Designing a minibinder for a DUF4367 domain

A tryptophan on a β-strand, with methionine and leucine side chains nearby, marks this site on a DUF4367 domain-containing protein from Synergistaceae. Every structure and outcome here is a computed prediction, untested by experiment.

Target sequence: MKMRKIIAAAAATALLSAGAPAAAALPDIEGWRNGEIRETKLEAISGSKGTWTERDYRTSGGARLHAVLMQGAGPKGWEITQTNAEDGEISGGESAENLTIAGRPALLEFRPVLGRSITVKLDAENVLTLESKNAEKEEIIAAAEIIVKKMR

Starting binder, 94 residues: DDDDDDDEEEARRVLRRIVRAIIRLLKKLKKLKKDDDDDDDDDEIKDILRRLIALLRRLRRFAKSIPRSVSTWIIRFIEFMIGALVAIIEELEN

The binder lays its third helix across the target's strands. Binder Trp73, Arg76, Phe77 and Phe80 surround that tryptophan, target Trp52, while binder Ile88 and Glu91 reach the target turn between Ala44 and Lys49. Each trial changes the running best binder, initially the starting design, and only a superior variant replaces it.

What happens with Asp2Tyr and Lys30Asn, both in the first helix? The variant is level with the running best by the score. Position 2 has no stable partner before or after. Asn30 gains contact with target Ala44 and a hydrogen bond to the target's Ile45 backbone, but the binder shifts and its Trp73 leaves target Trp52, so gain and loss may cancel.

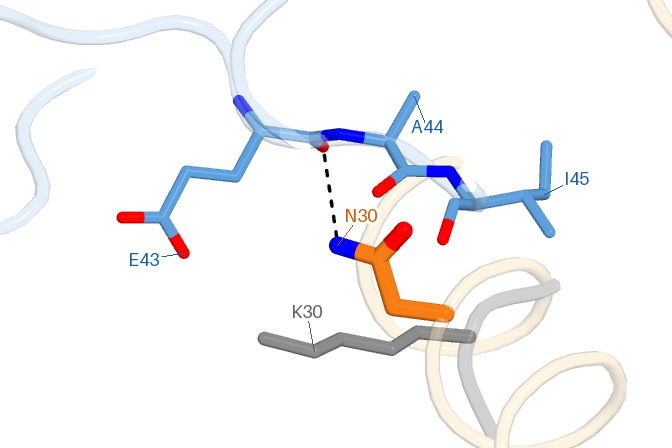
Lys30Asn beside target Glu43, Ala44 and Ile45, with the old side chain gray, the new one orange and target residues blue. Here and below, any dashes link polar atoms that lie close in one sampled model; the text counts only contacts that most of the models share.

How do Lys33Glu in the first helix and Glu91Tyr in the third fare? By the score they are far inferior, and the binder can no longer be placed reliably. In the running best, Lys33 rests on target Ile45, and Glu91 hydrogen bonds to target Ser46 and forms a salt bridge with target Lys49. Tyrosine cannot supply that negative charge, a plausible cause, though the charge reversal at 33 may contribute.

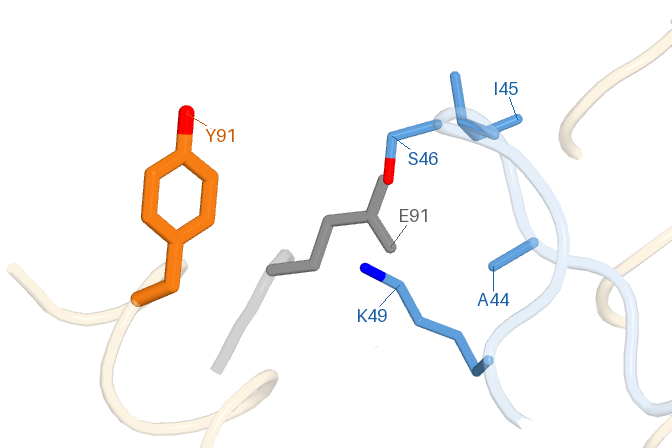
Glu91Tyr with target Ala44, Ile45, Ser46 and Lys49.

What if two side chains shorten, through Leu26Val in the first helix and Glu91Asp? The pair is superior by the score and is carried forward. Asp91 keeps the bonds to target Ser46 and Lys49, perhaps with less flexibility to give up than glutamate. Position 26 only grazes the target in either form. The binder also shifts, taking its Trp73 off target Trp52, and neither change can be credited alone.

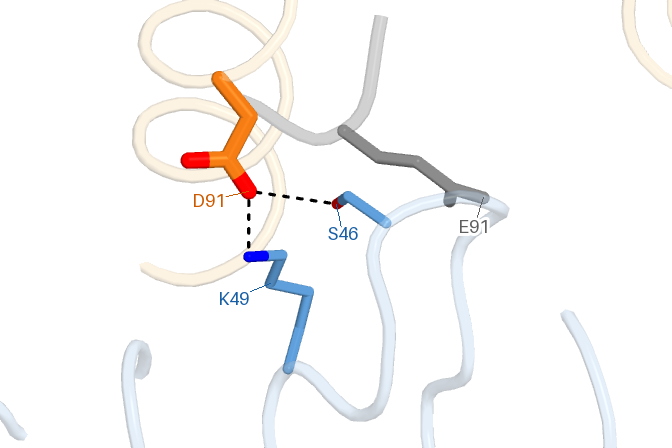
Glu91Asp with target Ser46 and Lys49.

What comes of Asp4His near the binder's N-terminus and Phe80Met in the middle of the third helix? The result is inferior by the score. Met80 keeps target Met70 and Trp78 and reaches target Val127, but gives up the ring's contact with target Gly50, Thr51 and Trp52. A flat ring probably covers that strand better, and His4 meeting target Val113 and Leu114 does not rescue the variant.

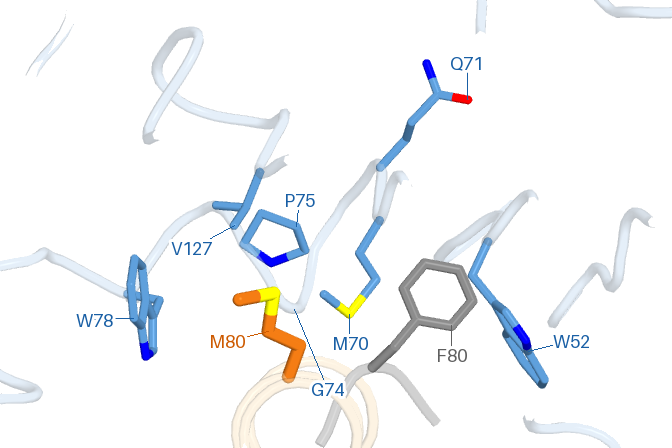
Phe80Met among target Trp52, Met70, Trp78 and Val127.

Where does Phe80Ile lead, paired with Arg12Asp in the first helix? It leads to a design far inferior by the score, with no dependable placement on the target. Arg12 has no stable partner in the running best, so suspicion falls on replacing the broad ring at 80 with a short, branched side chain. The charge reversal at 12 cannot be excluded.

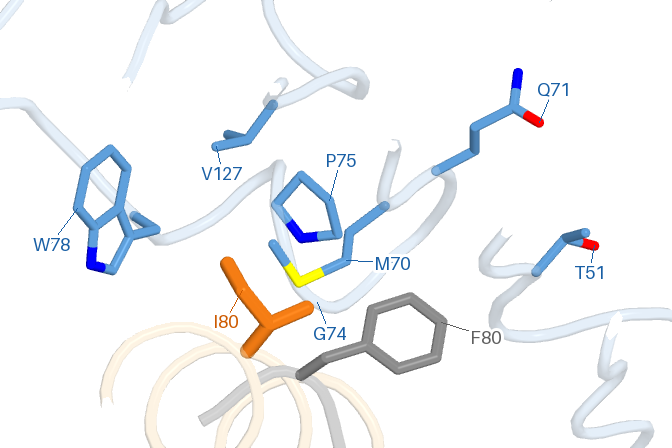
Phe80Ile among target Thr51, Met70, Pro75 and Trp78.

What do Ala63Lys in the second helix and Phe77Trp in the third do? They leave the score about unchanged. Position 63 stays out of the interface. Trp77 keeps target Trp52 and adds target Thr40, while binder Phe80 slips away from target Trp78. The larger ring seems to fit, without a net benefit.

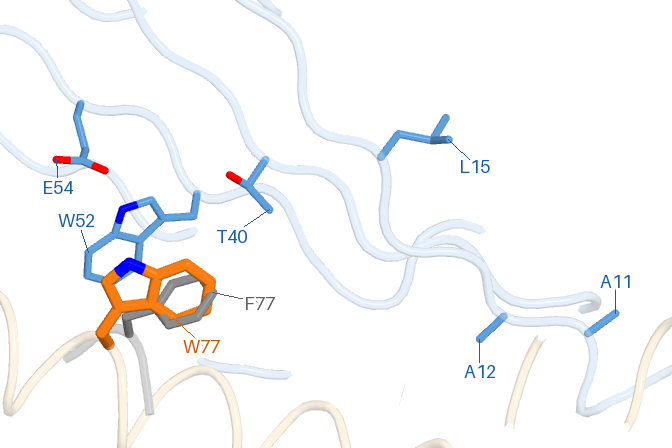
Phe77Trp near target Thr40, Trp52 and Glu54.

How does the binder take Val70Ile, in the loop before the third helix, and Glu79Asp within that helix? This variant is inferior by the score. Ile70 retains the backbone hydrogen bond to target Arg111 and Asp79 still meets target Trp78, but the binder shifts and its Thr72 loses target Ser117. Aspartate's weaker preference for helices may matter, though the contacts leave the cause open.

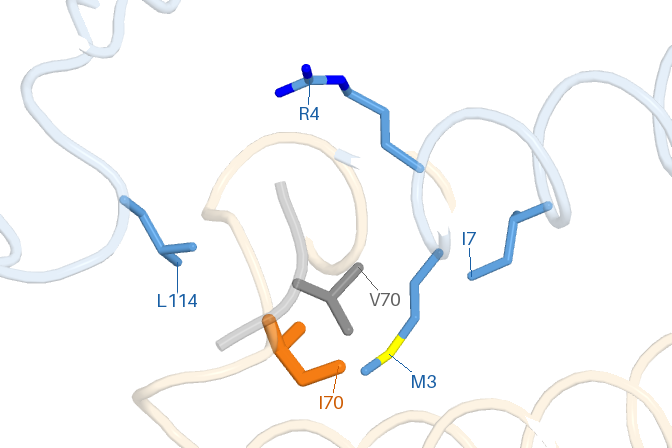
Val70Ile with target Met3, Arg4, Ile7 and Leu114.

What about Ile22Met in the first helix with Ser69Asn in that same loop? By the score, the pair is inferior. Position 22 has no stable target contact in either form, and Asn69 loses only serine's glancing touch on target Leu114. The contacts do not explain this result.

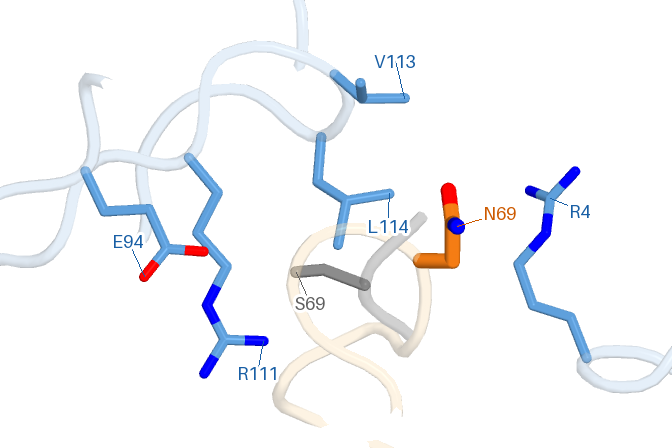
Ser69Asn near target Glu94, Arg111, Val113 and Leu114.

What follows from Thr72Ile and Glu79Gln, both in the third helix? The design is superior by the score and becomes the running best. Ile72 gives up threonine's hydrogen bond to target Arg111, but lies against target Ser117 and Glu131 and keeps its backbone bond to the latter. Gln79 stays on target Trp78, where a neutral amide may suit the ring better than a charge. As the binder resettles, its Arg68 bonds with target Glu94 and Arg111 and its Leu29 meets target Ile45, so the benefit could be partly indirect.

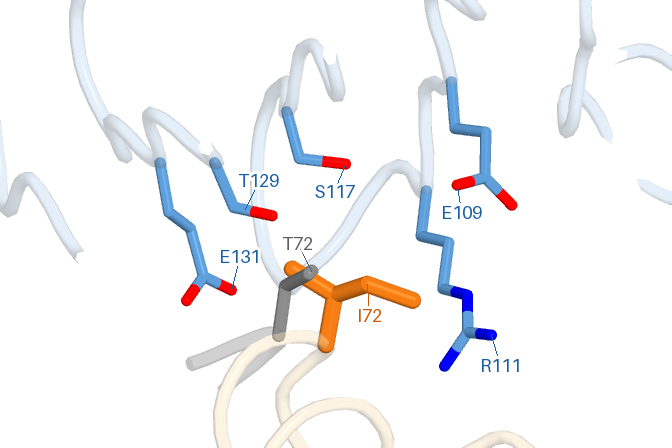
Thr72Ile with target Arg111, Ser117 and Glu131.

How do Ile23Lys in the first helix and Arg76Met in the third compare? They are far inferior by the score. Met76 still touches target Trp52, Met70 and Trp78, but lacks arginine's salt bridge to target Glu109 and hydrogen bond to target Thr119. Lys23 loses isoleucine's nonpolar contact with target Ala10 and Ala14, and binder Leu29 and Lys33 come off target Ile45. Either the lost bonds or a disturbed first helix could be responsible.

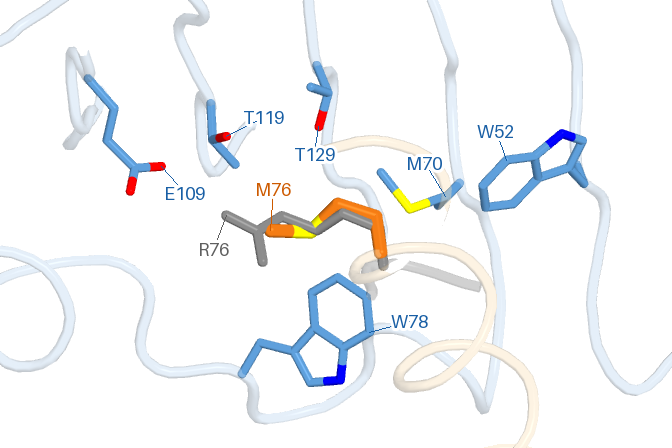
Arg76Met among target Trp52, Trp78, Glu109 and Thr119.

What if the third helix takes two serines, Trp73Ser and Ala84Ser? The score is about the same. Ser73 trades the ring's contacts with target His66 and the target's N-terminal stretch for a side-chain hydrogen bond to target Glu131. Ser84 and binder Phe80 settle against target Leu42, while binder Gln79 leaves target Trp78. The bulk at 73 appears dispensable.

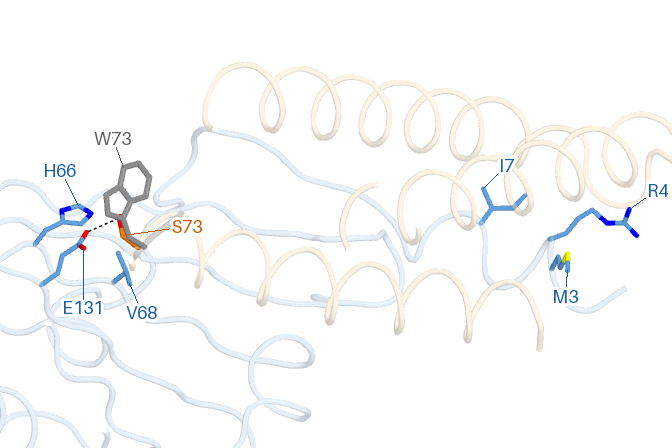
Trp73Ser with target His66, Val68 and Glu131.

What is the effect of Arg12Glu and Leu29Met in the first helix? Together they are inferior by the score. Arg12 has come to rest on target Lys2 and Met3, and Leu29 on target Ile45, and neither replacement keeps a stable contact. Binder Arg68 also loses its bonds to target Glu94 and Arg111. The first helix may help hold the whole binder in position.

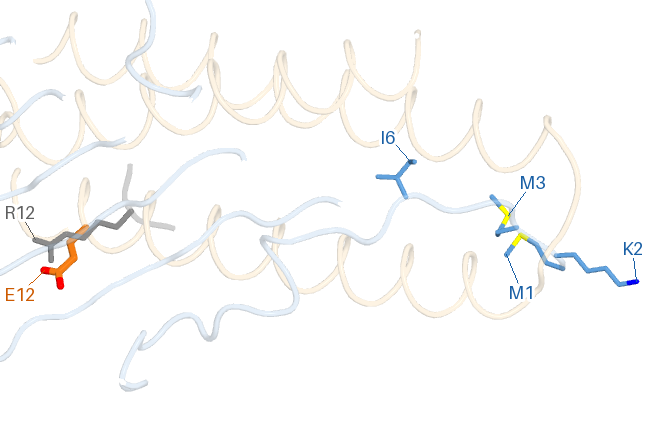
Arg12Glu near target Met1, Lys2, Met3 and Ile6.

How does Trp73Ser fare alongside Val86Ala, farther along the third helix? The variant roughly ties the running best by the score. Ser73 again hydrogen bonds to target Glu131, and binder Phe80 gains target Leu42 while leaving target Gly74 and Pro75. Position 86 has no lasting partner either way, so this looks like another even exchange.

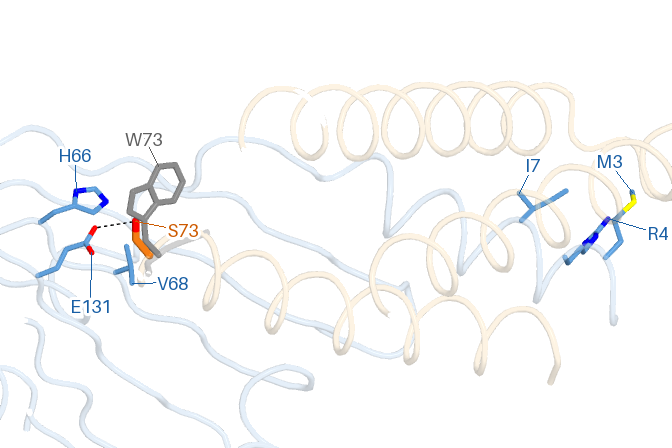
Trp73Ser with target Met3, Ile7, His66 and Glu131.

What results from Ser71Pro, just before the third helix, and Met81Leu within it? The design is superior by the score, and both changes stay. Old and new residues alike only brush the target, position 71 at target Leu114 and Glu131 and position 81 at target Leu42. Elsewhere, binder Ile23 and Val26 gain target Leu42 and Ala44, while binder Arg76 and Gln79 leave target Trp78. Proline may stiffen the helix entrance and leucine may improve internal packing, but their own contacts do not account for the gain.

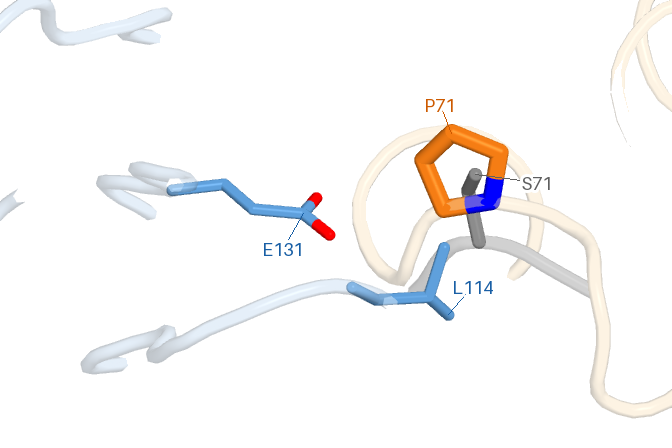
Ser71Pro near target Leu114 and Glu131.

Where do Arg16His and Val26Glu, in the first helix, leave the design? It stays about level by the score. Glu26 exchanges valine's contact with target Ala44 for target Leu42 and Glu43, hydrogen bonding to the latter's backbone, while His16 loses arginine's contact with target Lys5. Position 26 seems to accept quite different side chains.

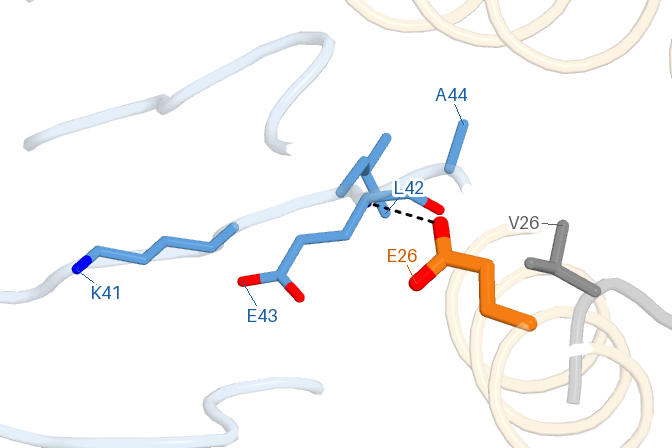
Val26Glu along target Lys41, Leu42, Glu43 and Ala44.

What happens when Trp73Ser, Arg76Met and Ala84Ser come together in the third helix? The combination is superior by the score and becomes the running best. Ser73 touches target Val68 and bonds to target Glu131 through both backbone and side chain, and Ser84 stays on target Leu42. Met76 gives up arginine's bonds to target Glu109, Thr119 and Thr129 and lies against target Trp52 and Trp78, aromatic partners that suit its sulfur-bearing chain. Binder Gln79 gains target Met70 and Trp78 and a hydrogen bond to the target's Gly74 backbone.

Earlier, the serines are neutral and Arg76Met belongs to a far inferior pair. Smaller residues at 73 and 76 may together let the helix seat more closely, and Ile23Lys may explain the earlier loss, although the running best has also changed in between.

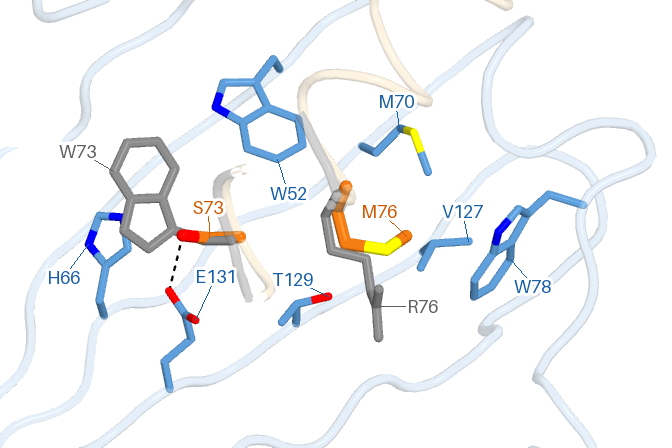
Arg76Met and Trp73Ser among target Trp52, Met70, Trp78 and Glu131.

What do Asp36Gly, in the loop after the first helix, and Ser65Thr in the second helix bring? They make no appreciable difference by the score. Neither position engages the target steadily before or after, which probably explains the tolerance.

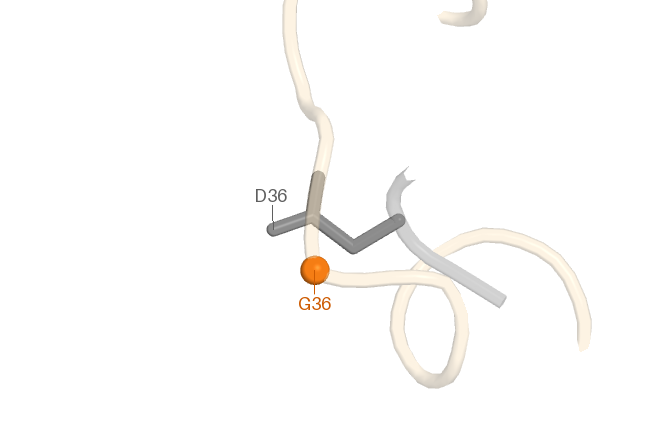
Asp36Gly, with no target residue near enough to draw.

How do Asp1Ser at the N-terminus and Ile72Lys and Asp91Glu in the third helix perform? By the score they are on a par with the running best. Ser1 loses a faint touch on target Val113. Lys72 keeps the backbone bond to target Glu131 and forms a salt bridge with target Glu109. Glu91 preserves the hydrogen bonds to target Ile45 and Ser46 and pairs with target Lys49. The added salt bridges may only repay the cost of drawing charges out of water.

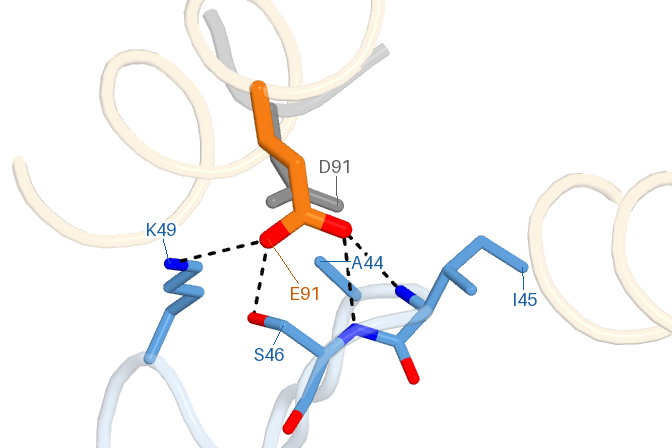
Asp91Glu with target Ala44, Ile45, Ser46 and Lys49.

The overall best design carries Leu26Val, Ser71Pro, Thr72Ile, Trp73Ser, Arg76Met, Glu79Gln, Met81Leu, Ala84Ser and Glu91Asp. It is far superior to the start by the score, and its interface is predicted with confidence.

Its sequence: DDDDDDDEEEARRVLRRIVRAIIRLVKKLKKLKKDDDDDDDDDEIKDILRRLIALLRRLRRFAKSIPRSVPISIIMFIQFLIGSLVAIIEDLEN

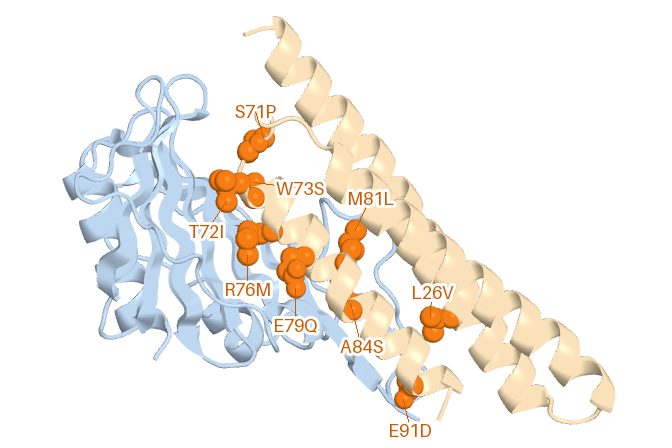
The whole final complex, with the target pale blue, the binder pale orange and side chains that differ from the start as orange spheres.

The predictions favor a helix that covers target Trp52, Met70 and Trp78 with aromatic and uncharged side chains: phenylalanine at binder position 80, an aromatic ring at 77, glutamine at 79, and methionine at 76 when accompanied by serines at 73 and 84. Polar contacts hold both ends. At one, the backbone of binder positions 72 and 73 bonds to target Glu131, with some freedom in side chain, and binder Arg68 pairs with target Glu94. At the other, aspartate or glutamate at 91 meets the target turn around Ser46 and Lys49. Alongside, binder Ile23, Val26, Leu29 and Lys33 line target Leu42, Ala44 and Ile45.

The predictions disfavor designs that remove the ring at 80 or the acid at 91, put lysine at 23, or reverse the charge at 12 or 33, though each of these is seen only together with another change. An extra hydrogen bond or salt bridge does not by itself promise stronger predicted binding, so judge each change by how the whole interface settles around it.